# Interface substitutions in a minibinder against a Streptomyces WhiB family regulator

The binder covers a largely helical surface of a WhiB family transcriptional regulator from an unclassified Streptomyces, where nonpolar side chains lie among arginines and lysines. All structures and binding effects described here are computed predictions, and none is measured.

Target sequence: MNRPPAVYQDADKIPFPVFSSPTACRRSPHLFSHDRLTTPTAQADTEQAKRLCAGCPIAASCLKWALAHPSETRVGVWAGTTTRQRAHLRRRLAGRLGTRWVSVIAHRDQRRQPHATRVARSTQAKSAA

Starting 63-residue binder: QKVSFSELSEEEQKSIAKEVIEELGMDMDPDELVKLGEKLEKEGPFDKDLKPSFKIYAFVEKL

The two are predicted to dock like this:
């Protein structure tokens, strides 16, 4: 997969969230990194990871980023979600906002943060032309 | 916690919805979010941990 599909255009305008201290996933990465949930240990670790995300102060921003960046979040727990759950959530977004839902969200975010988004949009528009 | 959303009383359902709305800063009627929870329980991979799942789907619905 050499390029993200057109559906994920403008994903780079949805930044990874920043927080002042290490989150639980950085302290206990083994709970979050299971590719498959075929063993009781993988299942238990995943359930614990989900509980830790429920208390995470950046969970909402993390979920938004993870949904917009499928190639970086192919496996593991992200914002309390599994790969199957993220696929389901992306389908709901596409059904509601259209195939280019990432761009829709990025454009809406620009309206809420005009200074930072205005600068990025100006640069991107010149490049894309 | 093994309680499904539909097994909660209407008052408990609304209390969870109000908490989620407040925590996410949403401009939404709690009754509409309760209806969303009922729909999500029927449709998707709803986790046993009710409030975290509800927050995830409510956030995405308003994203």

Each variant is built on and compared with the baseline, the best design so far. Substitutions always refer to the binder.

## 1. Gly44→Thr + Phe59→His

The Gly44→Thr + Phe59→His variant is predicted to bind far worse. In the baseline, loop residue Gly44 grazes target His88, while Phe59 in helix 3 rests against target Ala60, Leu63 and Lys64. The more polar histidine may suit that patch less well, but the variant cannot be placed reliably and neither substitution is isolated.

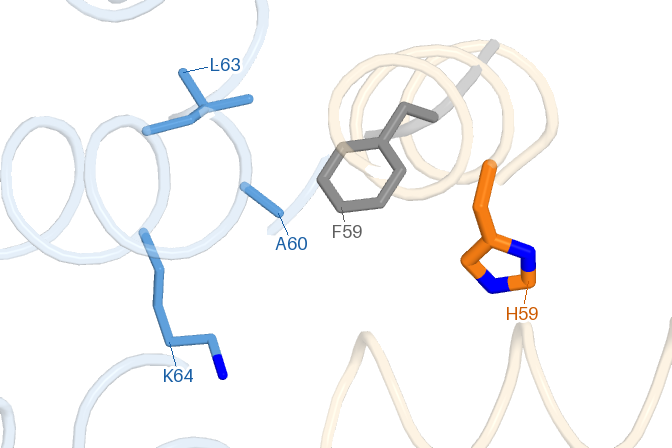
Phe59→His, with the old side chain gray, the new one orange and target Ala60, Leu63 and Lys64 blue. Only one of the repeated predictions is pictured each time, with dashes for its possible hydrogen bonds; the discussion ignores those that don't recur across predictions.

## 2. Gly37→Ile + Glu38→Lys

In the Gly37→Ile + Glu38→Lys variant, the modelled interaction is weakened. Neither helix 2 position has a consistent target contact in the baseline, and the variant's placement is uncertain, so contacts do not explain the loss.

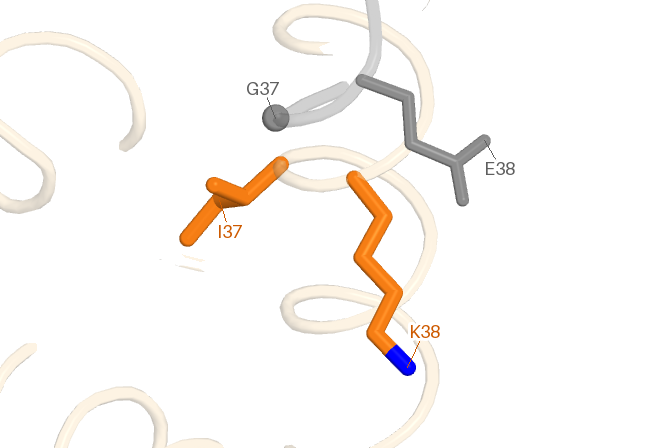
Gly37→Ile + Glu38→Lys, with no target residue near enough to draw.

## 3. Pro52→Leu

With Pro52→Leu, predicted affinity improves. The proline in helix 3 makes no lasting target contact, whereas leucine lies against target Lys50. Binder Phe46 also gains contacts with target Gln85 and Leu89, although binder Tyr57 leaves target His88 and Leu89. Leucine plausibly helps through its longer nonpolar reach and better helix compatibility. This variant becomes the baseline.

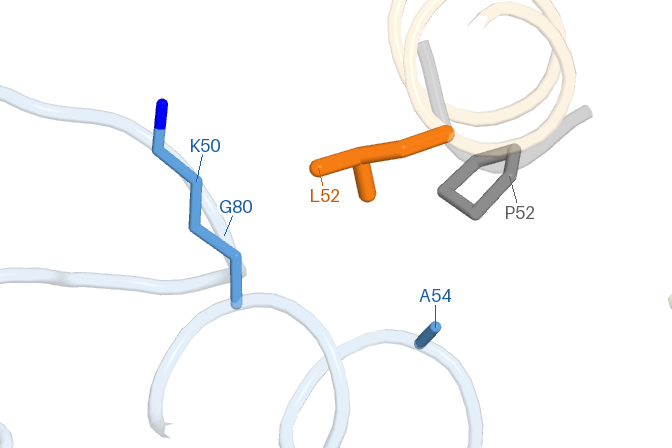
Pro52→Leu beside target Lys50, Ala54 and Gly80.

## 4. Lys39→Glu + Gly44→Glu + Phe54→Leu

The Lys39→Glu + Gly44→Glu + Phe54→Leu variant is predicted to bind better. Where glycine had no stable contact, Glu44 forms a salt bridge with target Arg84 and leans on target His88. Position 39 in helix 2 loses a marginal contact with target Arg92, and position 54 in helix 3 stays off the interface. Added negative charge probably suits this basic surface, though no single substitution can be credited. All three are carried forward.

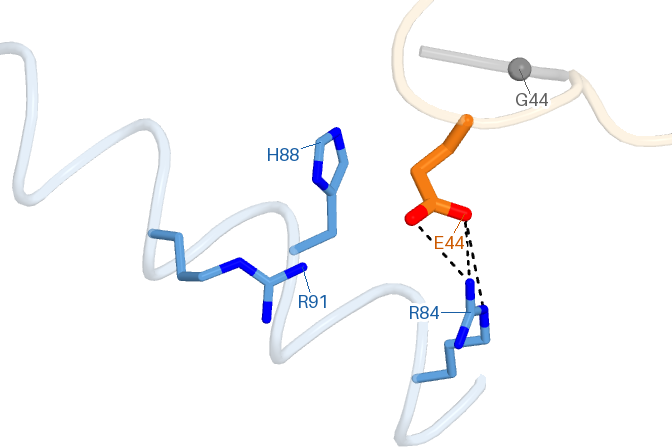
Gly44→Glu with target Arg84, His88 and Arg91.

## 5. Glu44→Tyr

In the Glu44→Tyr variant, the computed interaction is roughly preserved. Tyrosine gives up the salt bridge to target Arg84 but packs against target Arg84, Gln85 and His88 and hydrogen-bonds to the Gln85 backbone. These contacts may offset the lost charge pairing. The baseline keeps Glu44.

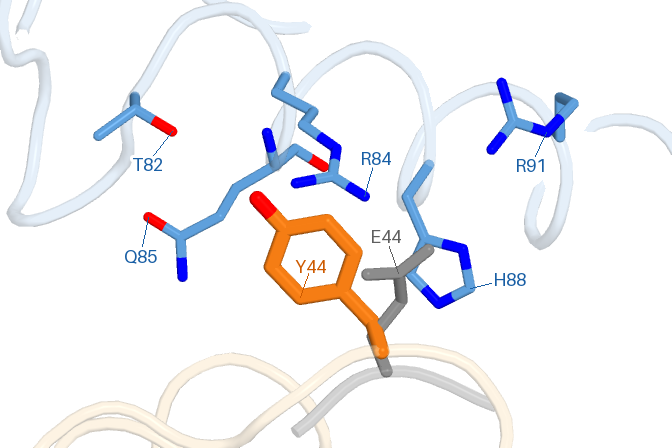
Glu44→Tyr among target Arg84, Gln85 and His88.

## 6. Leu40→Asp

With Leu40→Asp, predicted affinity falls sharply. Leucine in helix 2 lies against target Arg92. Aspartate forms a salt bridge with that arginine, but binder Glu43 loses its own bridge to it. The new ion pair therefore seems only to replace an existing one, at the cost of nonpolar packing.

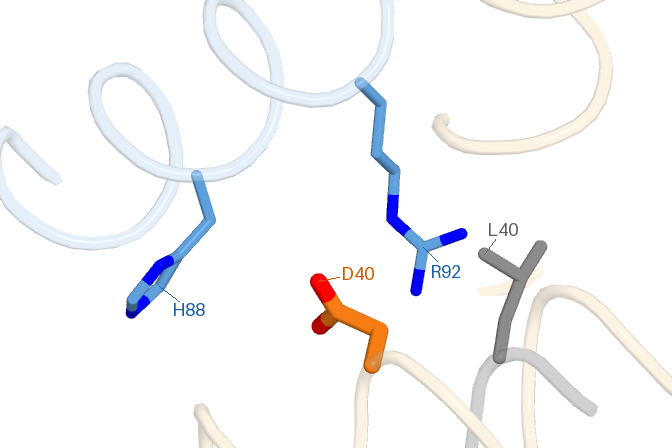
Leu40→Asp near target His88 and Arg92.

## 7. Glu43→Asp + Phe59→Asp + Glu61→Gln

The Glu43→Asp + Phe59→Asp + Glu61→Gln variant is expected to bind much worse. The shorter Asp43 in helix 2 still touches target His88 but no longer pairs with target Arg92. Asp59 retains only target Ala60, and neutral Gln61 in helix 3 forfeits salt bridges to target Arg92 and Arg96. Any of these losses could contribute.

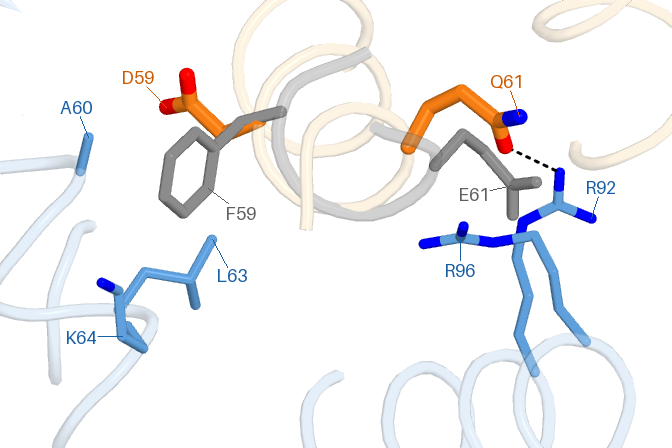
Phe59→Asp + Glu61→Gln with target Ala60, Leu63, Lys64, Arg92 and Arg96.

## 8. Glu44→Ser + Asp47→Glu + Glu61→Tyr

In the Glu44→Ser + Asp47→Glu + Glu61→Tyr variant, the modelled interaction is greatly weakened. Ser44 trades the bridge to target Arg84 for a hydrogen bond to target Gln85. Loop residue Glu47 keeps the bridge to target Lys50 but none of aspartate's other contacts, and Tyr61 cannot form ion pairs with target Arg92 and Arg96. Reduced charge complementarity is a likely cause.

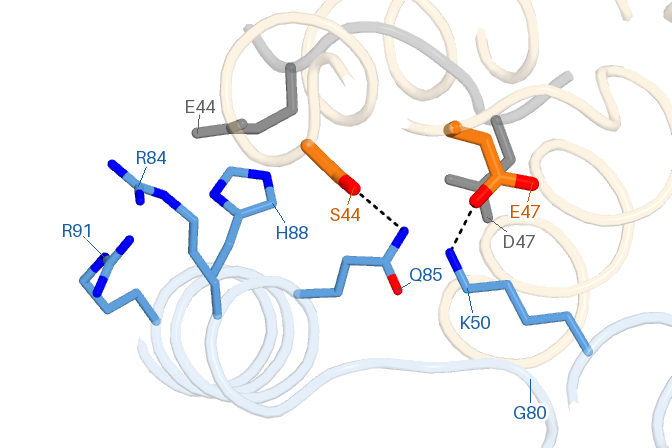
Glu44→Ser + Asp47→Glu with target Lys50, Arg84, Gln85 and His88.

## 9. Gly37→Val + Glu43→Phe + Glu61→Tyr

With Gly37→Val + Glu43→Phe + Glu61→Tyr, computed affinity worsens. Position 37 remains off the interface, Phe43 only brushes target Arg84 and His88, and Tyr61 keeps just a backbone hydrogen bond to target Arg96. The rings apparently fail to compensate for the glutamates' salt bridges.

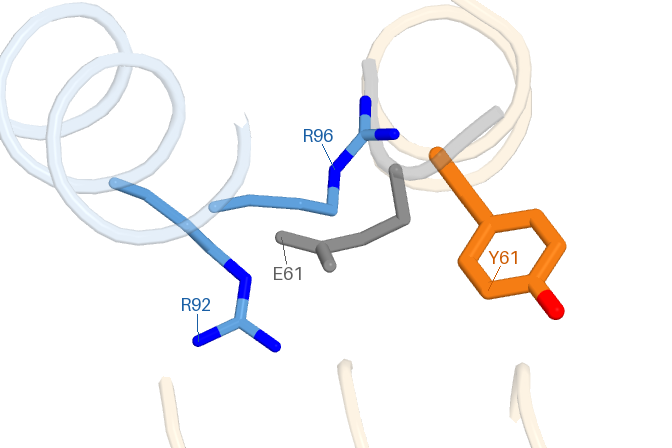
Glu61→Tyr beside target Arg92 and Arg96.

## 10. Leu52→Ile + Ile56→Glu

The Leu52→Ile + Ile56→Glu variant is predicted to bind worse. Ile52 reaches target Lys50 but loses leucine's contact with target Ala54. One helical turn along, Glu56 keeps target Thr81 and exchanges target Leu89 for Leu63. Placing a charge in these fairly nonpolar surroundings may be costly, though the two effects are not separated.

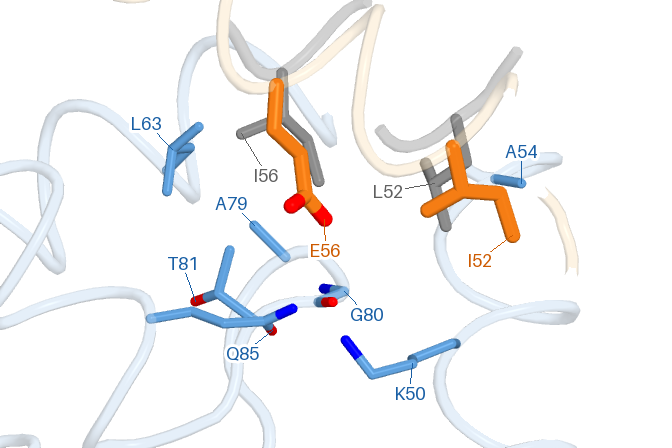
Leu52→Ile + Ile56→Glu with target Lys50, Ala54, Leu63 and Thr81.

## 11. Phe59→Asn

In the Phe59→Asn variant, the predicted interaction is weakened. Asparagine touches target Ala60 but not target Leu63 or Lys64, and binder Ile56 loses target Leu89. In this baseline, the short amide appears to give up packing without sufficient gain elsewhere.

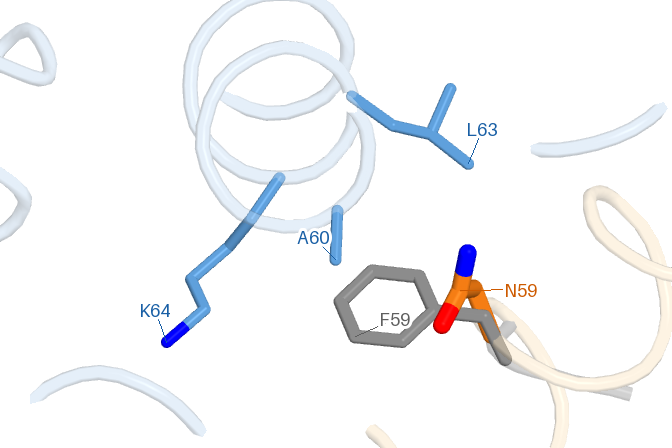
Phe59→Asn facing target Ala60, Leu63 and Lys64.

## 12. Glu43→Leu

With Glu43→Leu, modelled affinity drops steeply. Leucine preserves the contact with target His88 but removes the salt bridge to target Arg92, which pairs with binder Glu39 instead. This single substitution suggests that the carboxylate at position 43 matters and that a nearby acid is a poor replacement.

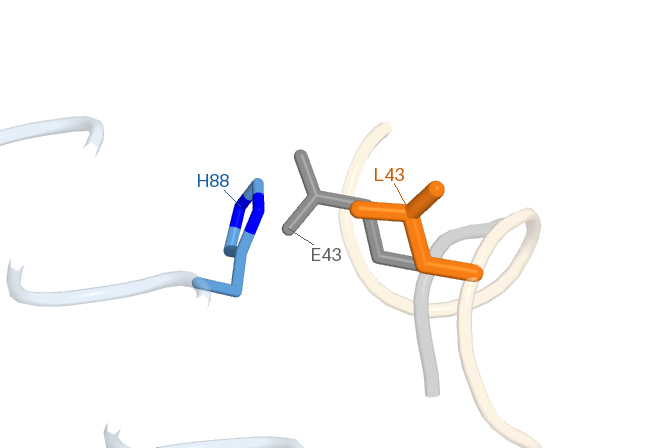
Glu43→Leu beside target His88, with the old binder superimposed on the new pose.

## 13. Tyr57→Gln + Phe59→Gln

The Tyr57→Gln + Phe59→Gln variant is predicted to bind better. Local contacts in helix 3 do not explain this: Gln57 only skims target His88, Leu89 and Arg92, where tyrosine packed against the first two, and Gln59 retains only target Ala60.

The gain may come from a wider rearrangement. Binder Leu36 now meets target Arg92, while binder Leu40 moves to target Gln85 and Leu89. Binder Glu43 switches its salt bridge from target Arg92 to Arg84. Both glutamines enter the baseline, with their separate contributions unknown.

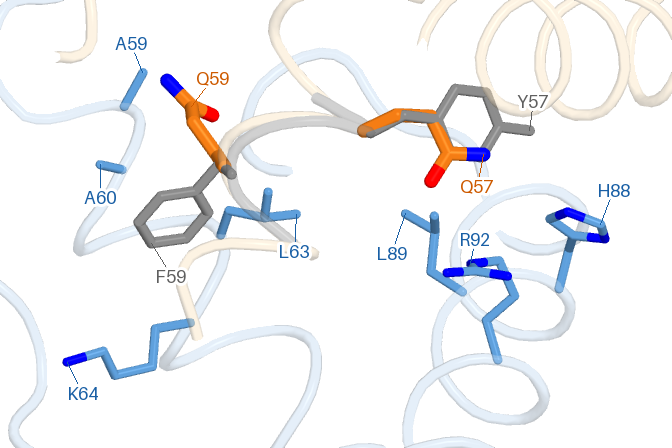
Tyr57→Gln + Phe59→Gln with target Ala60, Leu63, Lys64, His88, Leu89 and Arg92.

## 14. Glu43→Lys + Ile56→Val + Gln59→Tyr

In the Glu43→Lys + Ile56→Val + Gln59→Tyr variant, the computed interaction is much weaker. Lys43 loses glutamate's contacts with target Arg84, Gln85 and His88. Val56 exchanges target Gly80 for Leu63 and Leu89, and Tyr59 adds target Lys64. Charge reversal beside an arginine plausibly outweighs the added packing.

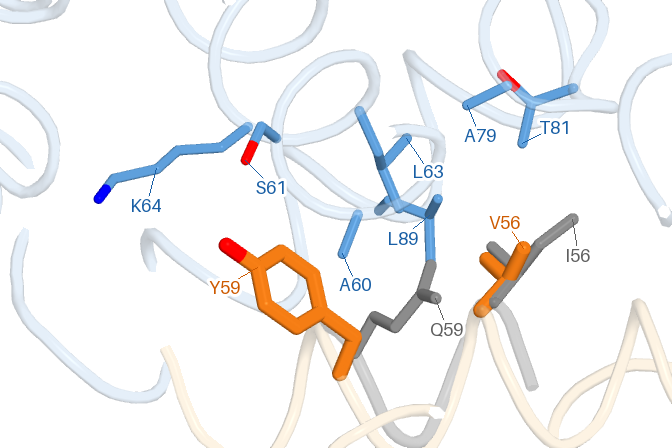
Ile56→Val + Gln59→Tyr with target Ala60, Leu63, Lys64, Thr81 and Leu89.

## 15. Leu40→Asn + Gln59→Phe

With Leu40→Asn + Gln59→Phe, predicted affinity worsens greatly. Leu40 packs against target Gln85 and Leu89 and makes a backbone hydrogen bond to the former, whereas Asn40 scarcely reaches that glutamine. Phe59 regains target Leu63, which apparently does not make up for the loss.

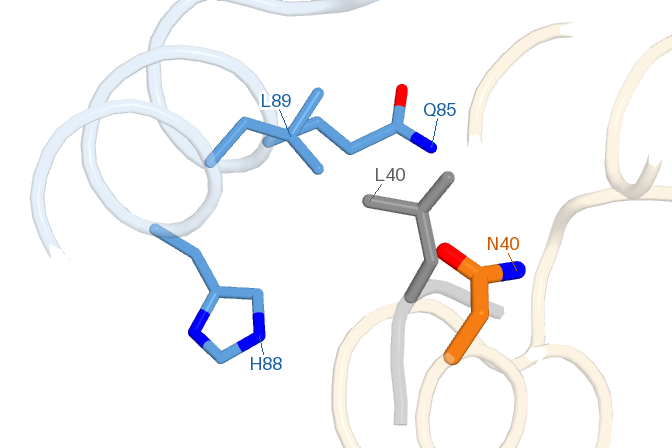
Leu40→Asn near target Gln85, His88 and Leu89.

## 16. Leu40→Ile + Leu63→Asn

The Leu40→Ile + Leu63→Asn variant is expected to bind far worse. In the baseline, the binder's terminal Leu63 sits against target Lys64 and Leu93, with a backbone hydrogen bond to target Arg108. Packing by either leucine may be disrupted, but the variant has no dependable pose in which to check this.

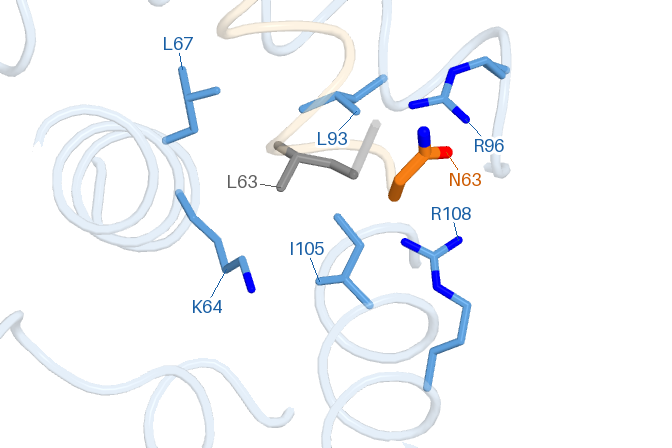
Leu63→Asn near target Lys64, Leu93 and Arg108, with the variant superimposed on the earlier design's pose.

## 17. Leu40→Ile + Gln59→His + Glu61→Leu

In the Leu40→Ile + Gln59→His + Glu61→Leu variant, the modelled interaction is severely weakened. Ile40 shifts from target Gln85 and Leu89 to Arg92, and binder Glu43 loses its bonds to target Arg84. His59 still meets target Ala60, while Leu61 gives up the bridges to target Arg92 and Arg96. Both altered helix 2 packing and lost ion pairs probably contribute.

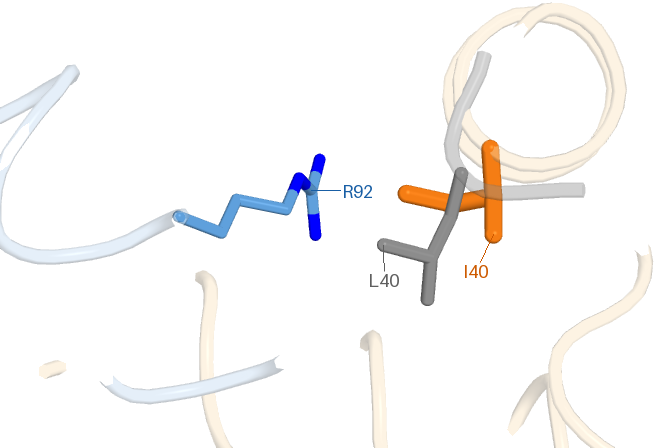
Leu40→Ile beside target Arg92, with the old binder superimposed on the new pose.

## The resulting design and the target's preferences

Variant 13 is the best overall and is predicted to bind far better than the start, with a confidently modelled interface. It carries Lys39→Glu + Gly44→Glu + Pro52→Leu + Phe54→Leu + Tyr57→Gln + Phe59→Gln.

Final sequence: QKVSFSELSEEEQKSIAKEVIEELGMDMDPDELVKLGEELEKEEPFDKDLKLSLKIQAQVEKL

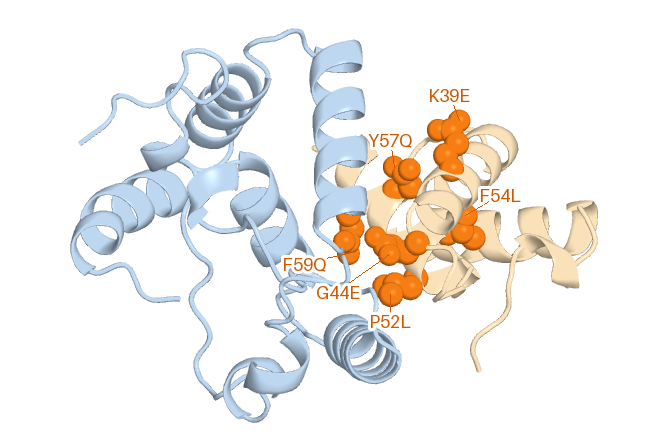
The final complex, with the target pale blue, the binder pale orange and side chains that differ from the start as orange spheres.

The predictions favor acidic binder residues facing the target's arginines: Glu43 and Glu44 at target Arg84, and Glu61 at target Arg92 and Arg96. The evidence is most direct for Glu43. Position 44 also accepts tyrosine in an earlier baseline, and Glu61 is replaced only in combination with other substitutions.

They also favor aliphatic packing, most clearly by binder Leu40 on target Gln85 and Leu89 and binder Leu52 on target Lys50 and Ala54. Binder Leu36, Phe46, Ile56, Val60 and Leu63 supply further nonpolar contact, although none is tested alone. Position 59 need not be aromatic, since glutamine is favored there together with Gln57, but asparagine alone is disfavored.

The predictions argue against removing or reversing the charge at binder positions 43 and 61, placing short polar residues at 40 and retaining proline at 52. More tentatively, they disfavor polar replacements at 56 and 63.